The target is a HAD-IIIA family hydrolase.

Target sequence: MILNLFSKIMPSYRFGKLINMDINIFLNKSLIIFDVDNTLVFSEGTETKKEIIDWFKKINENYKCICLSNSRTIKKRKDKISKLLGCQIFLSIFKKPSKKLFKSIKDTYNVEASKVIIVGDRIFPDILFGNLNGAVTVLVEPINNKENILIRIIRKIERFSLFLIDSFGYNKK

Starting minibinder sequence: QDGMTDQQYLDWIAESANENDYELMIMIIITPQLVFVIAVKQEGDKVRIYLMRYEVRDGKLHLESKELIFEQ

Computed backbone of the complex, before any changes:
């Protein structure tokens, strides 16, 4: 049996809490794409921590930012989230990690892939999405554990896979 | 009979996840011709995990079986 772990799950950067990231990574970037659920707002909600609101608004004042979500409820929530954060939520019929989604973003904002940063808490949709398309990827911790139990289990599987790749792939260069 | 390149597998995974609304996909390449995929999906209020067997023919994945292996 051959088990294949795809090399495109390694983020370019890893930080703990979103608000503690080194924002110098945004210098000379044309577009910053943020995942919504458990990255900027509470999962499936329209609220978040004040520190995240304050942090994001400062980023959004200095850099071009959009938000992206695979959630089925995003259309219903977008107006409240946009008002809360001052962000633009990009809606599409395509979902992460589809290349068609990234192409539509590139065409809409007229940006080069290498000048795009993607920030999220999930490897499969966020990190894979960015890496497949040549963007810079940033993995952060989820805001909290208050989300669908399936997603919590999936995140553990993703982070364990990353740990394995660190141990066998990138550490043995 | 040739398999697929890593990039071809990754491109297929990205499109399959989009088309099927999978939350996670794990691909297990047994031989260049035999591939298994485990896919996790939220369907309504249920979580489903599928085990799928694919044959690689002419550089493409062809679904040979799909089994529901977990539902809750």
């Amino acid at each position: 049996m051959i088990l294949n772990l795809f090399s495109k799950i390694m983020p370019s950067y890893r930080f703990g809490k979103l608000i503690n990231m080194d924002i110098n990574i945004f210098l000379n970037k044309s577009l910053i794409i943020f995942d919504v659920d458990n990255t900027l707002v509470f999962s499936e909600g329209t609220e978040t921590k004040k520190e995240i609101i304050d942090w994001f608004k400062k980023i959004n004042e200095n850099y071009k930012c959009i938000c992206l979500s695979n959630s089925r409820t995003i259309k219903k929530r977008k107006d409240k989230i946009s008002k809360l954060l001052g962000c633009q939520i990009f809606l599409s019929i395509f979902k992460k990690p589809s290349k068609k989604l990234f192409k539509s973003i590139k065409d809409t904002y007229n940006v080069e892939a290498s000048k795009v940063i993607i920030v999220g808490d999930r490897i499969f949709p966020d990190i894979l999405f960015g890496n497949l398309n040549g963007a810079v990827t940033v993995l952060v911790e989820p805001i909290n554990n208050k989300e669908n139990i399936l997603i919590r289990i999936i995140r553990k599987i993703e982070r364990f896979s990353l740990f394995l790749i660190d141990s066998f792939g990138y550490n043995k260069k | 009979q040739d398999g697929m390149t890593d990039q071809q597998y990754l491109d297929w995974i990205a499109e399959s996840a989009n088309e099927n609304d999978y939350e996670l996909m794990i691909m297990i390449i047994i031989t260049p011709q035999l591939v298994f995929v485990i896919a996790v999906k939220q369907e309504g209020d249920k979580v489903r995990i599928y085990l799928m067997r694919y044959e690689v023919r002419d550089g493409k994945l062809h679904l040979e079986s799909k089994e529901l292996i977990f539902e809750q």

Every structure and every verdict on binding here comes from prediction, not measurement.

Binding is evaluated for the binder mutation E15D, which is predicted to hurt it. In the parent, meaning the best design so far, E15 reaches from helix 1 to form a hydrogen bond with target S98 and a salt bridge with target K100. Aspartate keeps the charge but is one methylene shorter, so it may fall short of these partners. The variant has no reliable bound structure in which to check this.

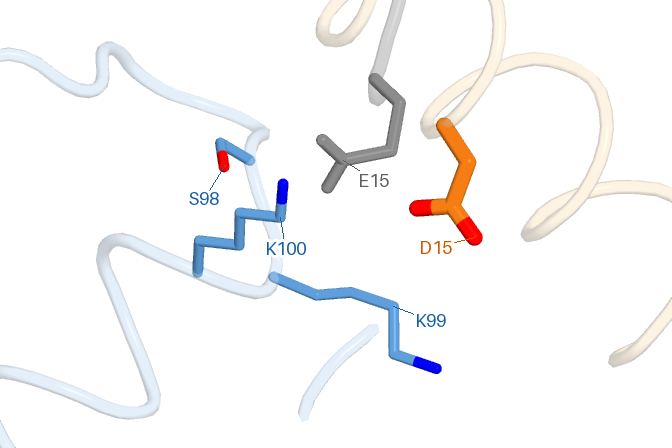
The E15D site with target S98, K99 and K100, showing the old side chain in gray, the new one in orange and target residues in blue. Dashes in these pictures mark polar contacts in a single prediction; some don't hold up in repeat predictions, and the text doesn't count them.

With I28F, affinity for the target is expected to decrease. Binder I28, on strand 1, only grazes target M1 and I2. A rigid aromatic ring might crowd this edge of the interface or disturb the binder's own packing, but the variant cannot be placed with confidence, and such light contacts do not explain the loss.

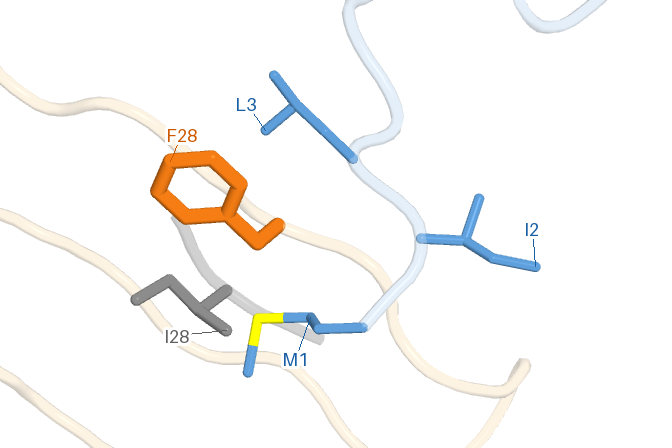
I28F beside target M1, I2 and L3.

The affinity of the variant carrying M27I and V47I is estimated to be close to that of the parent. Position 27, on strand 1, makes no lasting contact with the target as either residue. On strand 3, V47 rests against target L150, and the larger isoleucine also reaches target N148 and I151. Meanwhile, binder L24 loses touch with target I157, and binder Q42 loses its hydrogen bond to target N148. The gains and losses may cancel, and neither mutation is kept.

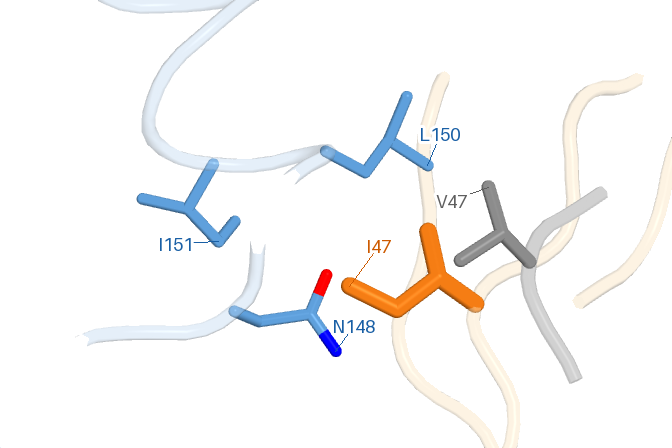
V47I with target N148, L150 and I151.

D6F and L24D are evaluated together, and the pair is predicted to weaken binding. D6, in helix 1, has no stable target partner in this parent. L24, on strand 1, sits against a hydrophobic patch formed by target F124, I154 and I157. Burying aspartate there would strip water from a charge and give up nonpolar packing. That makes L24D the likelier cause, though the mutations are not tested apart and the variant's binding mode is uncertain.

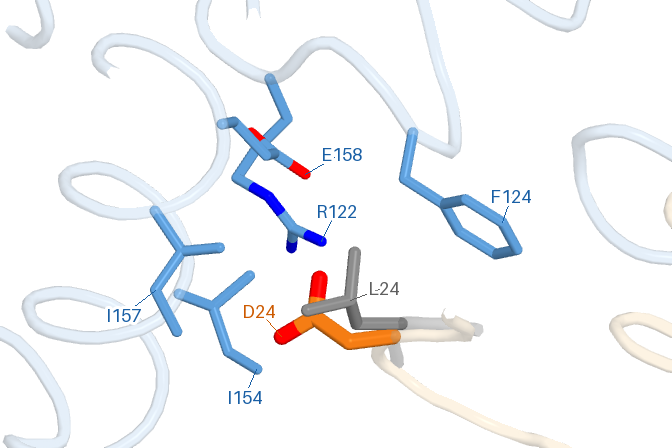
L24D overlaid on the parent's pose, with target R122, F124, I154, I157 and E158.

If the binder takes Q42E, its computed affinity falls. Q42, on strand 2, hydrogen bonds to target N148. Glutamate has nearly the same shape but is charged and cannot donate a hydrogen bond. Since the M27I and V47I variant loses this bond at no clear cost, the new charge may be the greater problem, although no dependable complex is available to show it.

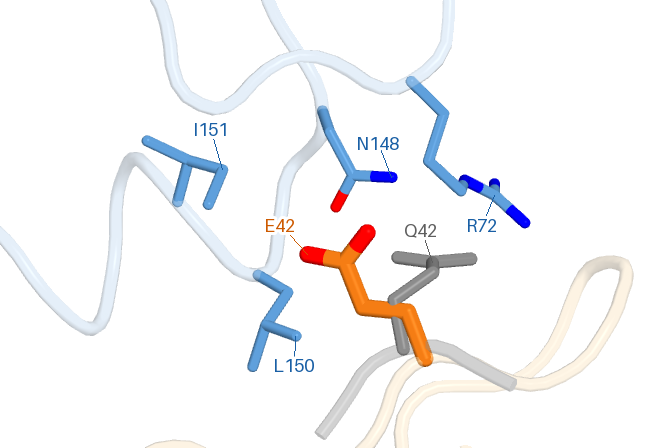
Q42E overlaid on the parent's pose, with target R72, N148, L150 and I151.

The variant with E23K and I29L, both on strand 1, has a lower estimated affinity than the parent. E23 holds target R122 through a salt bridge and a backbone hydrogen bond, and also leans on target I151, while I29 has no consistent target contact. Lysine at 23 would face arginine with a like charge, a plausible reason why the variant finds no convincing placement. An effect of I29L on the fold cannot be excluded.

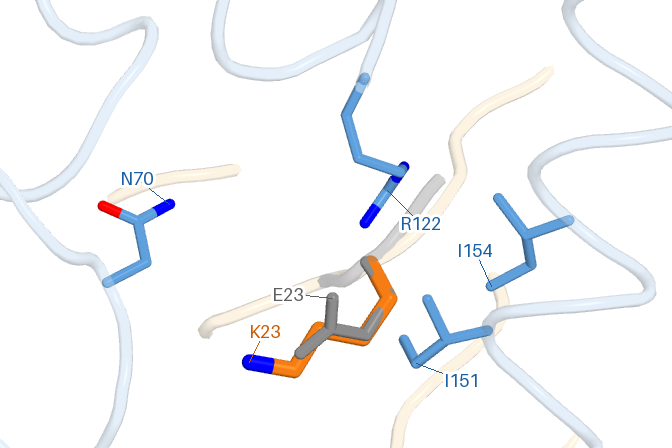
E23K overlaid on the parent's pose, with target N70, R122, I151 and I154.

Evaluating Y22F together with M25W shows that modelled binding suffers. In the parent, loop residue Y22 brushes target F124, and M25 on strand 1 packs against the same residue. Tryptophan may be too bulky and stiff for a space that flexible methionine can fit. However, the new arrangement is unresolved, and the loss of the tyrosine hydroxyl could also contribute.

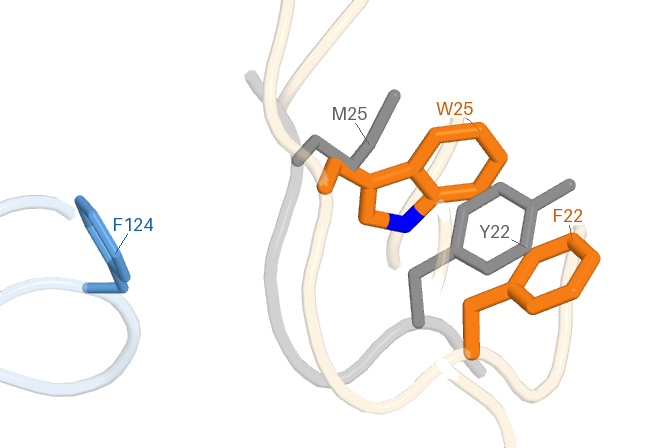
M25W and Y22F around target F124.

With D21W and M25E, affinity is expected to drop. Loop residue D21 lies against target K95 and forms a salt bridge with it, which tryptophan cannot do. Glutamate at 25 would bring a charge up to the nonpolar ring of target F124. Either mismatch could account for the result, and no trustworthy bound structure emerges to distinguish them. The starting design remains the parent.

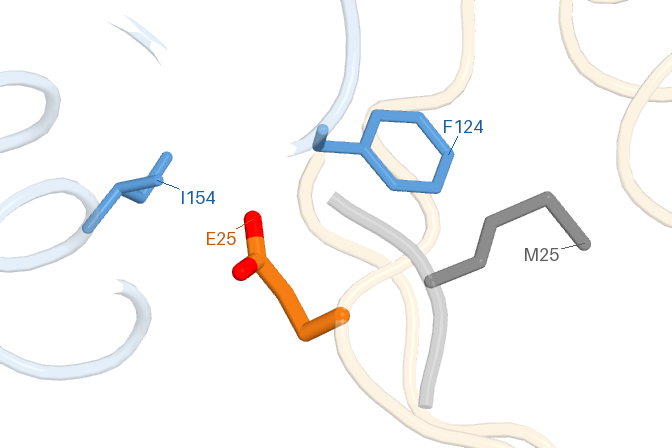
M25E overlaid on the parent's pose, with target F124 and I154.

The affinity of the variant combining V40L and L63K is estimated to be higher than the parent's. On strand 2, leucine at 40 meets target L150 and I154 just as valine does, and its extra carbon may fill the space more snugly. Position 63, on strand 4, stays out of steady contact with the target, and lysine may suit it if it faces solvent. Neither mutation can be credited alone. The gain comes despite the loss of the hydrogen bond from binder Q42 to target N148, and this variant becomes the parent.

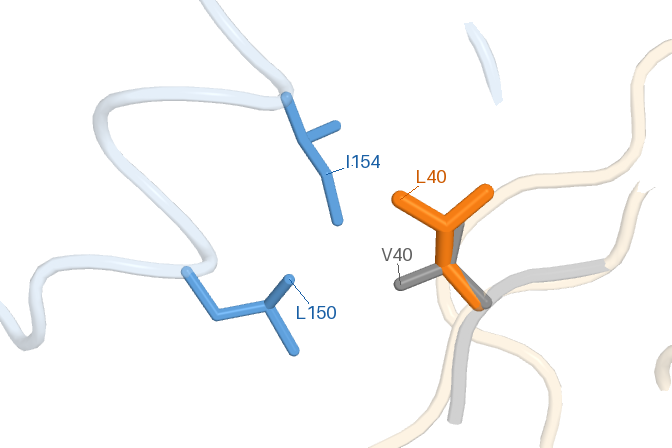
V40L with target L150 and I154.

Binding is evaluated for L24I, which is predicted to impair it. Leucine contacts target F124, I154 and I157, whereas isoleucine only skims F124, and the binder shifts. In helix 1, L10 leaves target L5, I13 moves from target F124 to L5, A14 trades packing against target P97 for a backbone hydrogen bond with target S98, and E15 settles against S98. Isoleucine branches closer to the backbone than leucine does, so this position appears to need the right shape as well as hydrophobicity. L24 stays.

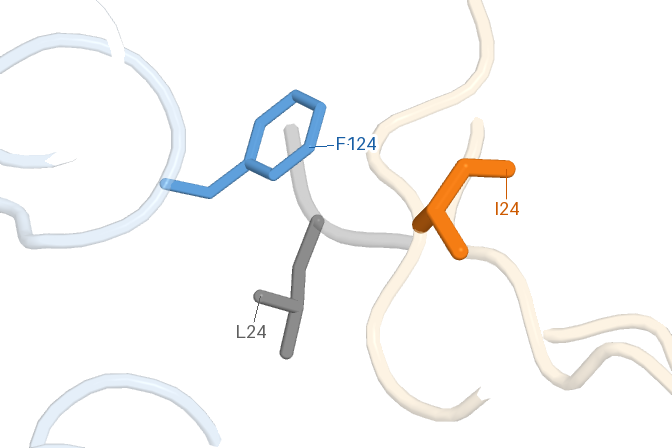
L24I beside target F124, with the parent binder overlaid on the variant's pose.

In the event of D6E, affinity is expected to stay put. In the current parent, D6 touches target N4 and hydrogen bonds to it. The longer glutamate lies along target L3, N4 and L5 and bonds to the backbone of N4 and L5, while the binder's position shifts. The added contacts bring no clear benefit, perhaps because pinning down a flexible, charged side chain has its own cost. The parent is unchanged.

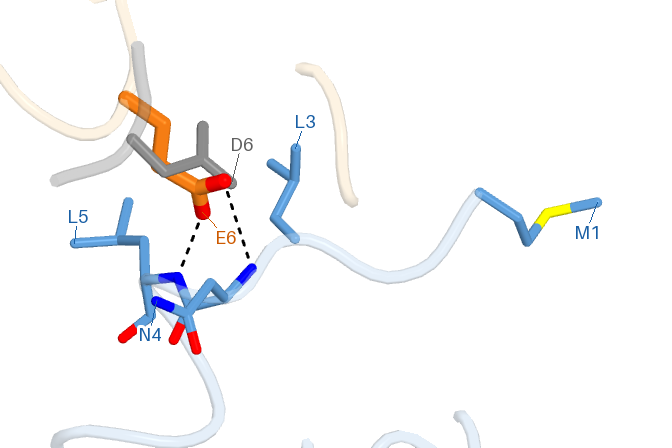
D6E with target M1, L3, N4 and L5.

The Q7E variant's estimated affinity exceeds that of the parent. Q7, in helix 1, makes only glancing contact with target K99 and L132, and glutamate keeps just the light touch on K99. The contacts alone do not explain the gain. Attraction to the positively charged lysine is one possibility, since opposite charges can interact without forming a salt bridge. Q7E is carried forward with V40L and L63K.

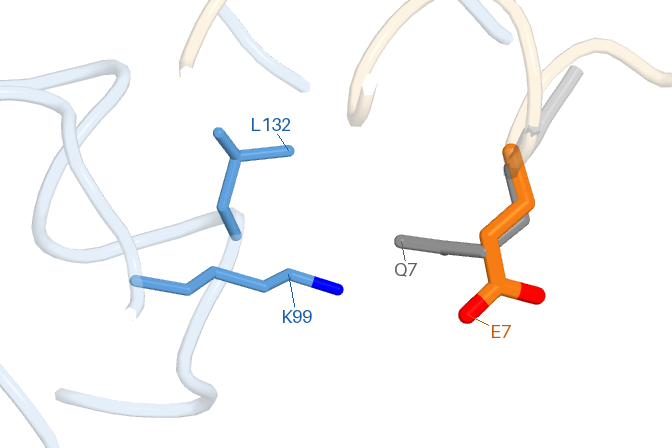
Q7E near target K99 and L132.

When binding is evaluated for M25A, the prediction is a large loss. Alanine removes most of the side chain that lies against target F124, and the variant no longer adopts a well-defined position on the target. The variants containing tryptophan or glutamate here also fare poorly, but this mutation isolates the position. It suggests that methionine's long, pliable, nonpolar side chain is an important support for the interface, and M25 is retained.

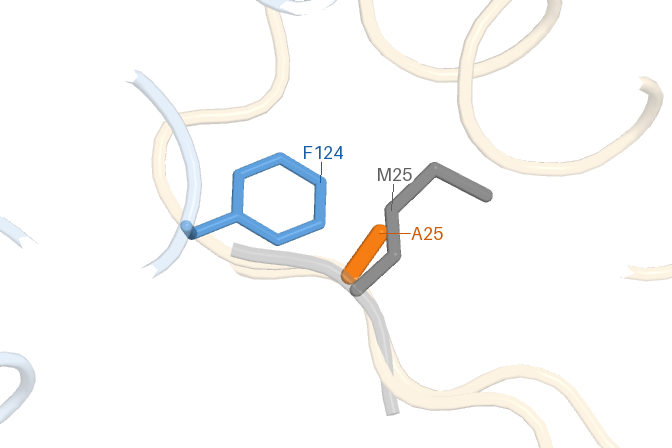
M25A overlaid on the parent's pose, with target F124.

With N18S, affinity for the target is predicted to increase. N18, in helix 1, contacts target F94 and S98 and hydrogen bonds to the backbone of target K95. Serine preserves that bond and rests against K95 itself, while elsewhere binder Q42 regains its hydrogen bond to target N148. A smaller polar side chain may let the helix sit more comfortably against this target loop. N18S joins the parent.

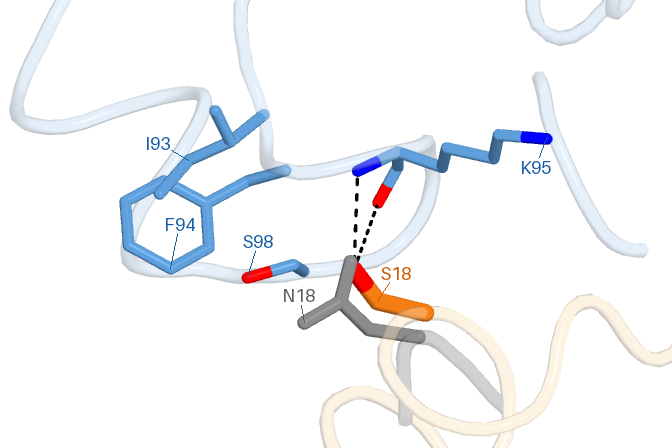
N18S with target I93, F94, K95 and S98.

Made on this updated parent, the D6E variant has an estimated affinity close to the parent's. Here D6 only brushes target N4 and L5, and glutamate forms a hydrogen bond to target S7. The same mutation thus finds different partners in different backgrounds with the same neutral result, which suggests that the length of this acidic side chain matters little. D6 is kept.

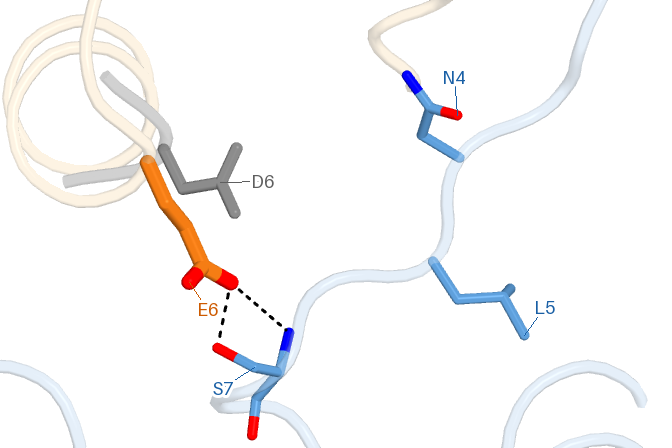
D6E with target N4, L5 and S7.

The best design overall carries Q7E, N18S, V40L and L63K. It is predicted to bind far better than the starting design, and its interface is modelled with confidence.

Final sequence: QDGMTDEQYLDWIAESASENDYELMIMIIITPQLVFVIALKQEGDKVRIYLMRYEVRDGKLHKESKELIFEQ

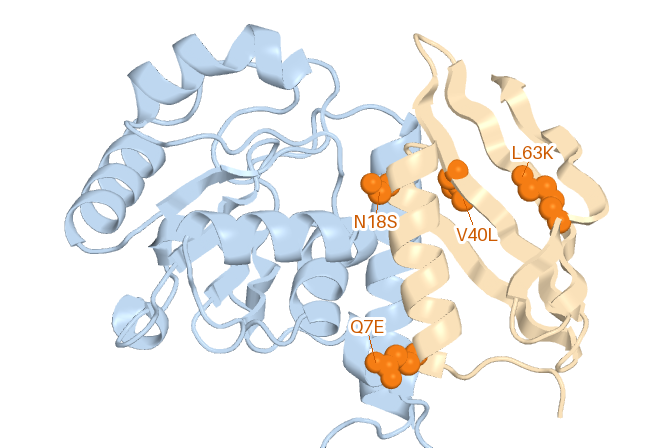
The final complex, with the target in pale blue, the binder in pale orange and the side chains that differ from the start as orange spheres.

The predictions favor a binder that covers the target's hydrophobic surface with well-fitted nonpolar side chains. Binder I13, A17, L24 and M25 gather around target F124, with L24 extending to target I154 and I157. Leucine at 24 and methionine at 25 have the clearest support. Binder L40 and V47 cover target L150, although the benefit of L40 is seen only alongside K63. In helix 1, A14 meets target P97, and L10 meets target L5, K8 and L132.

Around this core, the predictions favor acidic residues facing the target's basic ones: binder D11 with target K99, D21 with target R72 and K95, and E23 with target R122. Glutamate is also preferred at 7, near target K99. For hydrogen bonding, they favor the reach of glutamate at 15 toward target S98 and the K99 backbone, a small serine at 18 against the target K95 backbone, and a neutral glutamine at 42 beside target N148.

The changes to avoid, by these predictions, are shortening E15 or M25, moving the branch point of L24, making position 42 acidic and placing phenylalanine at 28. Paired mutations also caution, less directly, against charges in the hydrophobic core, a bulky ring at 25 and the loss of the acids at 21 and 23.